# Nanobody mutations against the Fe-S cluster assembly protein HesB

The starting design is a nanobody (VHH) modelled against HesB, an Fe-S cluster assembly protein from Paenibacillaceae. All structures and outcomes here are predictions, untested by experiment.

Target sequence: MDFKMISKNAQYAAEDVLKSHIETAYRAAVGDDACEVSIASAIFDKDGVSFKAIALIFDQGGTIDFTGLIDFDLNVMLLLPEG

Starting nanobody: EVQLVESGGGLVQAGGSLRLSCAASGFTFSIGIMYWYRQAPGKEREWVAAIDINGNTLYADSVKGRFTISRDNSKNTVYLQMNSLKPEDTAVYYCNVLTYDDDNRLYDYWGQGTQVTVSS

The predicted pose of the binder on its target:
Amino acid sequence: MDFKMISKNAQYAAEDVLKSHIETAYRAAVGDDACEVSIASAIFDKDGVSFKAIALIFDQGGTIDFTGLIDFDLNVMLLLPEG
Amino acid sequence: EVQLVESGGGLVQAGGSLRLSCAASGFTFSIGIMYWYRQAPGKEREWVAAIDINGNTLYADSVKGRFTISRDNSKNTVYLQMNSLKPEDTAVYYCNVLTYDDDNRLYDYWGQGTQVTVSS
């Protein structure tokens, strides 16, 4: 639960929590709960995480790649592709 | 061709203020997230502030309450108002734009940087 822990086990737990928050933000932004988000890559900074993520779209199939920033207060900023 | 031109840097005494500008031009697609980064001598580049197309902002903890990012959509320009400047804010400040083109290719554009020097 503490996202600032630096042990390898804490890193895995922190990545799961980041995934959950990014997924919640994605679902809110697109207005669709029928998706699952996974983190494809992440760069950890002292003030936050720059990430690339993939949304699996359940109803239509396929995936959407997107990127963004999440700070350690769990505020998420998304950059979504258009159209 | 997309160009980013930073301006507004300079020398200022501690406690002072500066306003940085980054004008974006030459693009054919919407600007997504605009960032300010900084890099001090001998240190790694770090992000400072970000603003998305809707005006939502995020800040590094070290600048919260002192720096304000904003954008003027009519000019495709982002600003960084820096107040209560400290010597540790001394760095080259870079504007960065992260956006998708019409083919959903991700583009990452950087300006040349502007020097901010804060004297004690």

Numbering is sequential along each chain and follows no antibody scheme.

The nanobody lies across a set of target strands. Its I33 (CDR1) and A50, D52 and L58 (CDR2) gather around target M77. In CDR3, L98 and L106 rest on target T67, while Y100 covers target L79, L80 and P81. The framework contributes too: W47 meets target D45, D47 and L69, and E46 and K64 form salt bridges with target K46 and D73, respectively.

Each trial mutates the incumbent, the best design so far, and is compared with it.

## 1. I33T

I33T in CDR1 is predicted to be deleterious. Isoleucine lies against target M77 and L79, whereas the threonine variant cannot be placed reliably on the target. A smaller side chain bearing a hydroxyl probably suits this nonpolar patch poorly. The starting design remains the incumbent.

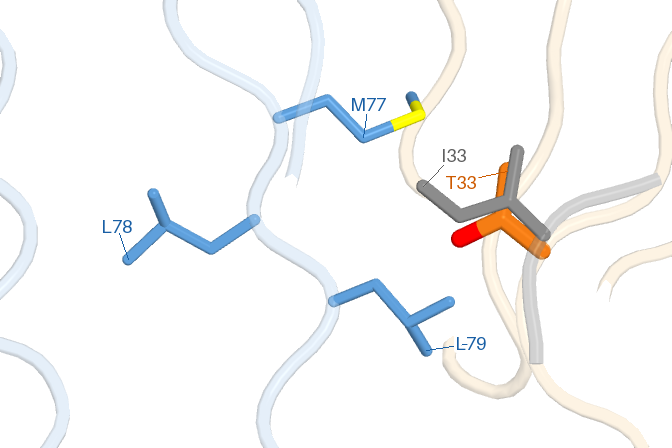
I33T overlaid on the earlier pose beside target M77, L78 and L79, with the old side chain gray, the new one orange and target residues blue. In every panel, a dashed line is a polar contact in that particular model; a bond that most other predictions lack is treated as absent in the text.

## 2. I33T and L98R

The calculation disfavors I33T combined with L98R in CDR3. The binding pose is again uncertain. Arginine puts a charge where leucine touched target T67 and L79, but I33T is deleterious alone, so the effect of arginine is unresolved. Neither is kept.

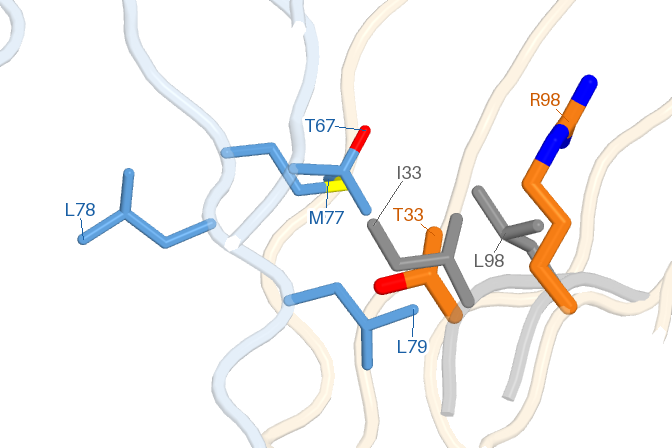
L98R and I33T overlaid on the earlier pose, with target T67, M77 and L79.

## 3. A50L and N104Y

For A50L in CDR2 with N104Y in CDR3, the predicted effect is negative. In the incumbent, A50 touches target M77, and N104 meets target P81 and hydrogen-bonds to the backbone of target E82. Either larger replacement might crowd its site, but no dependable pose is available to check. Both are dropped.

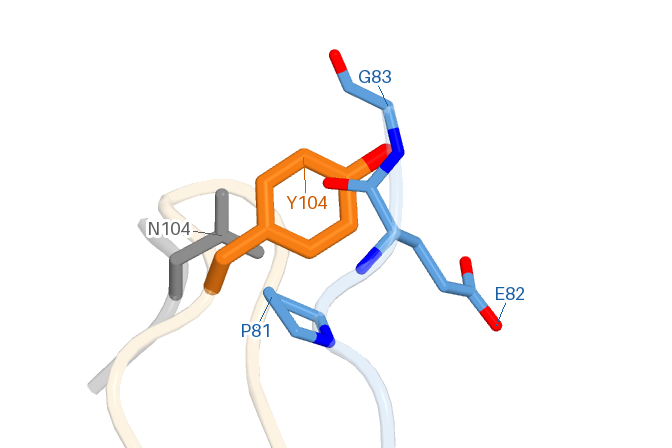
N104Y overlaid on the earlier pose, near target P81 and E82.

## 4. L98H

L98H is predicted to improve binding greatly. Histidine keeps leucine's contact with target T67 and gives up target L79. Elsewhere in CDR3, L106 gains target F66 and D108 forms a salt bridge with target K52. The flat, polar ring may suit the threonine and let the loop settle differently. This variant becomes the incumbent.

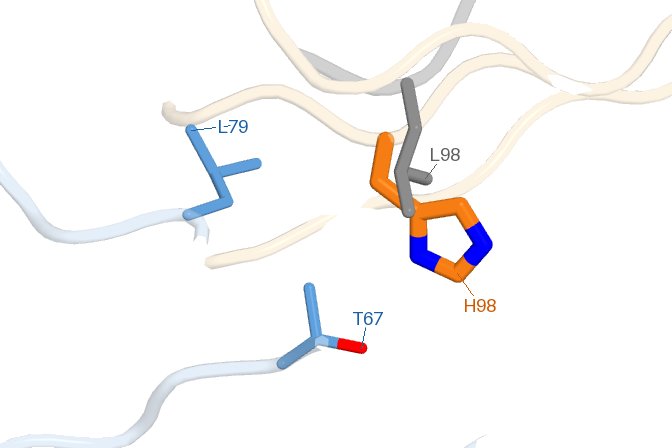
L98H with target T67 and L79.

## 5. M34V

M34V in CDR1 is predicted to be beneficial. Neither residue has a persistent target contact, so the contacts do not explain the gain. Position 34 usually faces a nanobody's core, which suggests an indirect effect on the loop. V34 is carried forward.

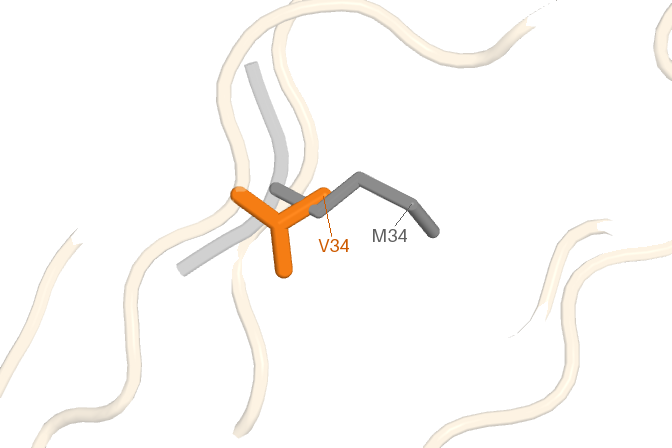
M34V, with no target residue close enough to draw.

## 6. Y35H and L106F

Y35H in CDR1 and L106F in CDR3 are together strongly disfavored by the calculation. H35 still touches target L69 but lacks tyrosine's hydrogen bond to the backbone of target G68, perhaps because it is shorter. F106 retains target T67 while exchanging target F66 for K52.

Nanobody H98 also loses target T67, and nanobody I33 and D61 slip from target L78 and D47, respectively. The cost cannot be divided between the mutations, and the incumbent stands.

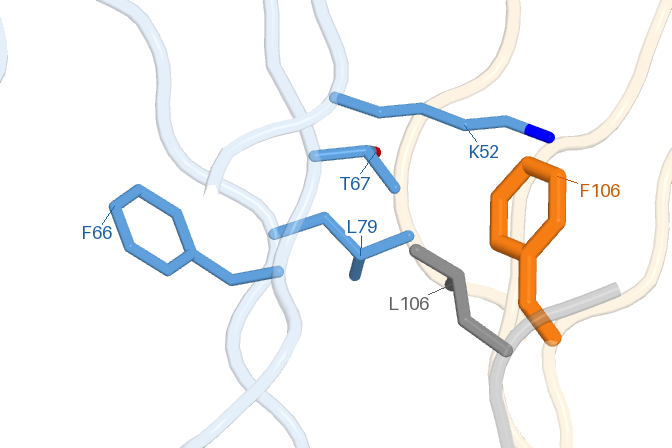
L106F with target K52, F66, T67 and L79.

## 7. D52T

D52T is predicted to impair binding severely. The CDR2 aspartate sits against target M77, and with threonine the model finds no convincing pose. That contact alone does not explain so large a loss, though aspartate may help shape the loop. D52 stays.

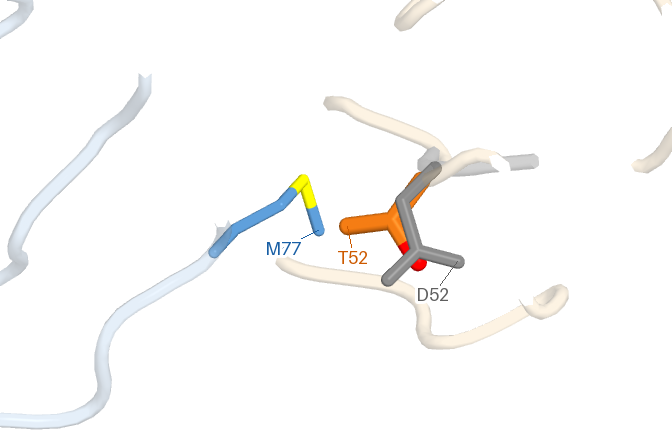
D52T overlaid on the earlier pose, next to target M77.

## 8. I33L and D108E

The calculation favors I33L together with D108E in CDR3. Leucine keeps target M77 and L79 and trades target L78 for G68. D108 only grazes target K52 in the current incumbent, whereas the longer glutamate makes a salt bridge with it. Nanobody A50 loosens its contact with target M77. Either mutation could supply the gain, and both enter the incumbent.

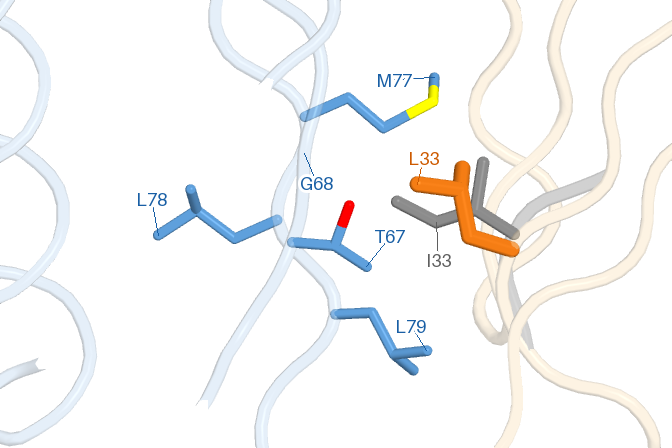
I33L with target G68, M77, L78 and L79.

## 9. G32L and H98L

G32L in CDR1, paired with the reversion H98L, has a strongly negative predicted effect. The incumbent's G32 lies at the edge of target L79 and its H98 rests on target T67, but the variant has no reliable pose. Undoing the gain of trial 4 is a plausible cause, as is restricting the backbone at the glycine. The pair is discarded.

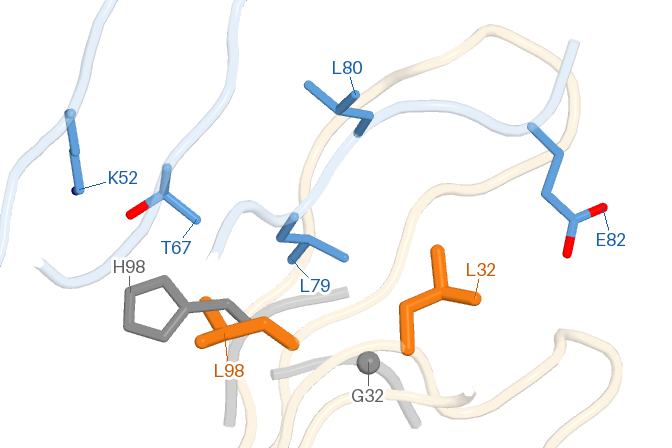
H98L and G32L with target K52, T67, L79 and L80.

## 10. L33V and I51L

L33V with I51L in CDR2 is predicted to be highly deleterious. L33 spans target G68, M77 and L79, while I51 only brushes target M77. Valine may be too short for that span, but the variant's placement is too uncertain to tell. The incumbent is unchanged.

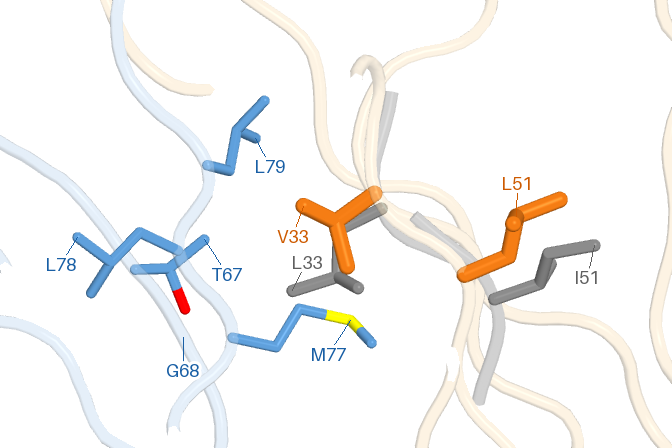
L33V and I51L with target G68, M77 and L79.

## 11. Y100H and L106M

Two CDR3 mutations, Y100H and L106M, are together predicted to impair binding sharply. Histidine still covers target L79, L80 and P81 but loses tyrosine's hydrogen bonds to the backbone of target D65 and L79. Methionine keeps target F66 and T67 and adds D65. The missing bonds may matter most, although neither mutation is isolated. Both are rejected.

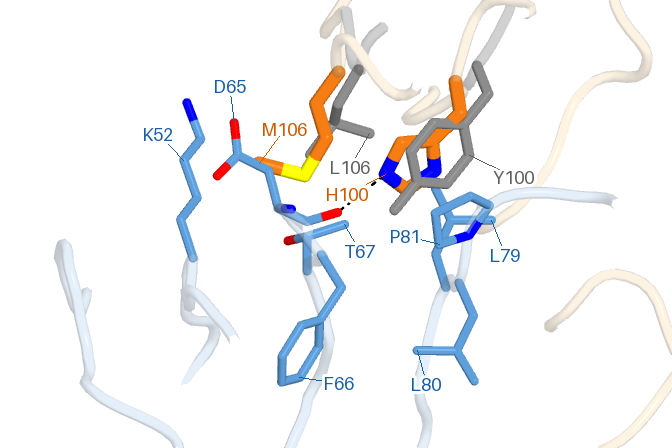
Y100H and L106M with target D65, F66, T67, L79 and P81.

## 12. G32Q and D52E

The predicted effect of G32Q with D52E is strongly negative. Glutamine makes fuller contact with target L79 than glycine does, and glutamate stays against target M77, but nanobody L33 loses target G68. The added bulk may displace CDR1. Keeping the charge at position 52 does not rescue this pair, and neither is retained.

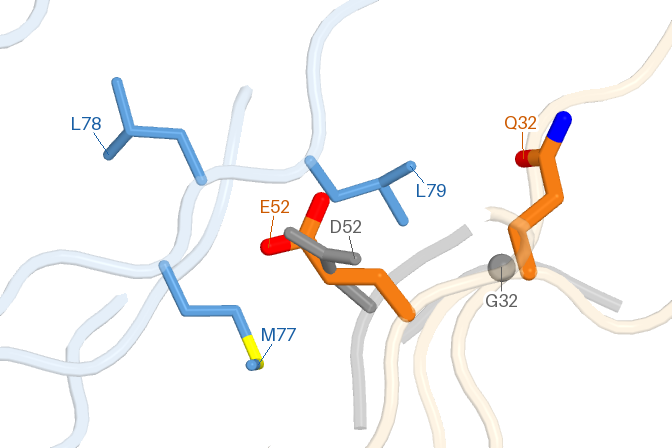
D52E and G32Q with target M77, L78 and L79.

## 13. I51K and Y100R

I51K plus Y100R is heavily disfavored by the calculation. Like isoleucine, K51 hardly reaches target M77. R100 preserves the hydrogen bonds to the backbone of target D65 and L79 and adds one to L80, but no longer packs against L79.

Nanobody Y35 gains target S50, H98 hydrogen-bonds to target T67, and L106 reaches target L79. These additions do not account for the result. Losing the aromatic ring or charging a typically inward-facing position 51 may outweigh them. The incumbent holds.

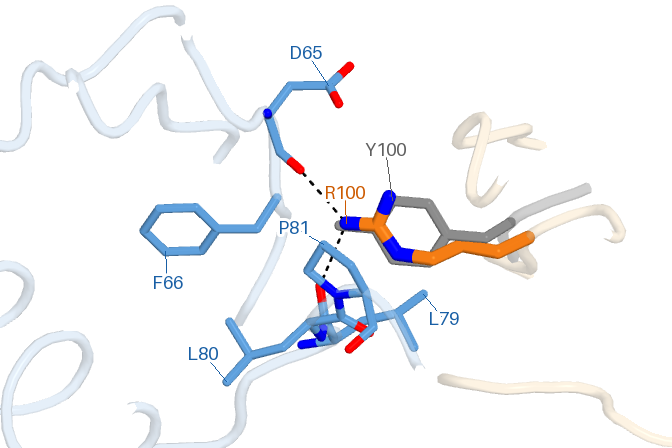
Y100R with target D65, L79, L80 and P81.

## 14. A50S and Y107L

A50S with Y107L in CDR3 is predicted to improve binding. Alanine only skims target L69 and M77 in the incumbent, while the slightly larger serine settles against M77. Nanobody Y35 also gains target S50. Position 107 has no lasting target contact before or after, though an indirect contribution is possible. Both mutations are carried forward.

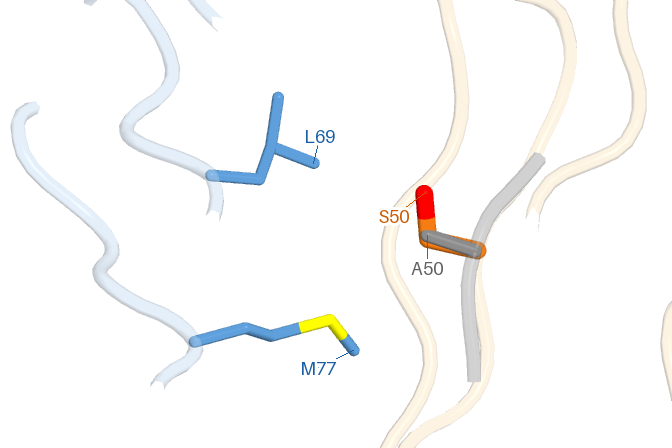
A50S with target L69 and M77.

## 15. G32L and H98L

On the updated incumbent, G32L with H98L is again predicted to be very deleterious. This time a pose emerges: L32 meets target L79, while L98 leaves target T67 and only grazes L79. Nanobody L33 loses target G68, Y35 loses target S50, and Y100 loses its bond to the backbone of target D65.

Nanobody N104 gains a hydrogen bond to the backbone of target E82, and K64 bridges to target D73, which also comes near the like-charged nanobody D61. The pattern suggests a shift across the whole interface. Neither mutation is kept.

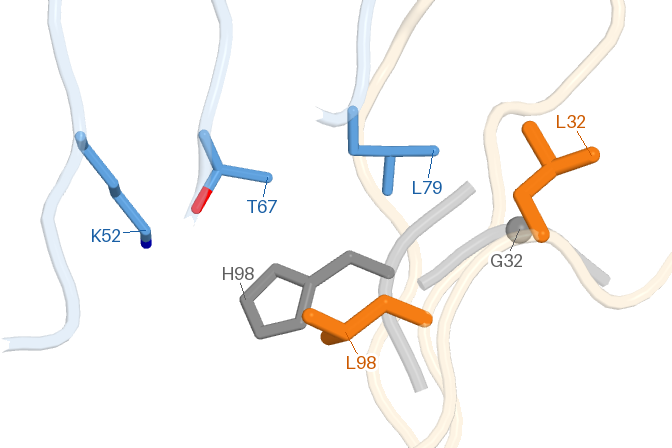
H98L and G32L with target K52, T67 and L79.

## 16. L33V

L33V alone is predicted to impair binding. Valine keeps target M77 and L79 but falls short of G68. Nanobody Y35 and L58 lose target S50 and L69, respectively. Together with I33T, this suggests that the site prefers a larger aliphatic side chain. L33 stays.

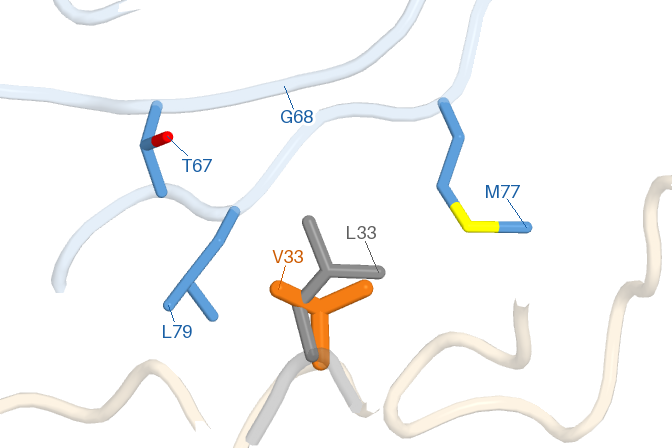
L33V with target T67, G68, M77 and L79.

## 17. I51S

I51S is predicted to be neutral. Both side chains make only marginal contact with target M77, consistent with a minor interface role. The incumbent keeps I51.

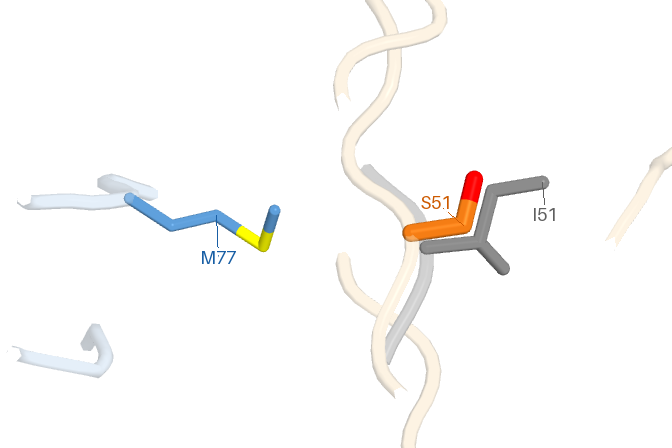
I51S near target M77.

## The final design

The best design is the incumbent from trial 14, carrying I33L, M34V, A50S, L98H, Y107L and D108E. The calculation favors it strongly over the start and models its interface with confidence.

Final nanobody: EVQLVESGGGLVQAGGSLRLSCAASGFTFSIGLVYWYRQAPGKEREWVASIDINGNTLYADSVKGRFTISRDNSKNTVYLQMNSLKPEDTAVYYCNVHTYDDDNRLLEYWGQGTQVTVSS

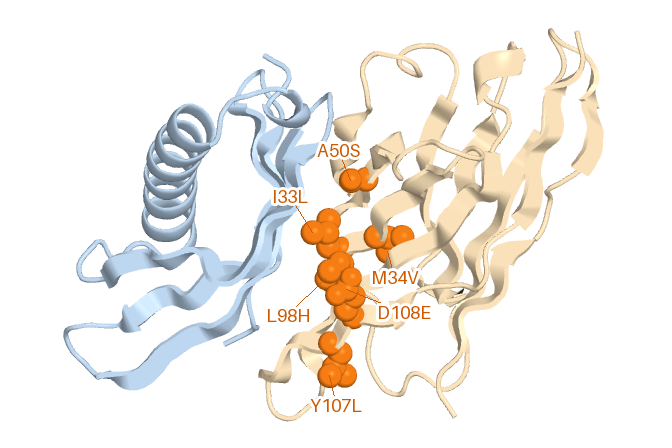
The final complex, with the target pale blue, the nanobody pale orange and side chains that differ from the start as orange spheres.

## What the predictions favor against HesB

Around target L69, M77 and L79, the predictions favor close packing, with leucine or isoleucine at nanobody position 33, a small residue at 50, aspartate at 52 and L58 alongside. Valine at 34 helps without a steady target contact.

Near target T67 they prefer histidine to leucine at nanobody position 98. The best design also keeps L106 there, and tyrosines at 35 and 100 that combine packing with hydrogen bonds to the target backbone. Replacements at these three positions were disfavored, though only tried in pairs.

Complementary charges line the edges: nanobody E44, E46 and E108 pair with target K4, K46 and K52, respectively. Framework W47 covers target D45, D47 and L69.

The clearest substitutions to avoid are threonine or valine at nanobody position 33 and threonine at 52. Enlarging G32 also looks risky, although it was never tried alone. Extra contacts are not sufficient, since several variants gain them and are still predicted to bind much less well.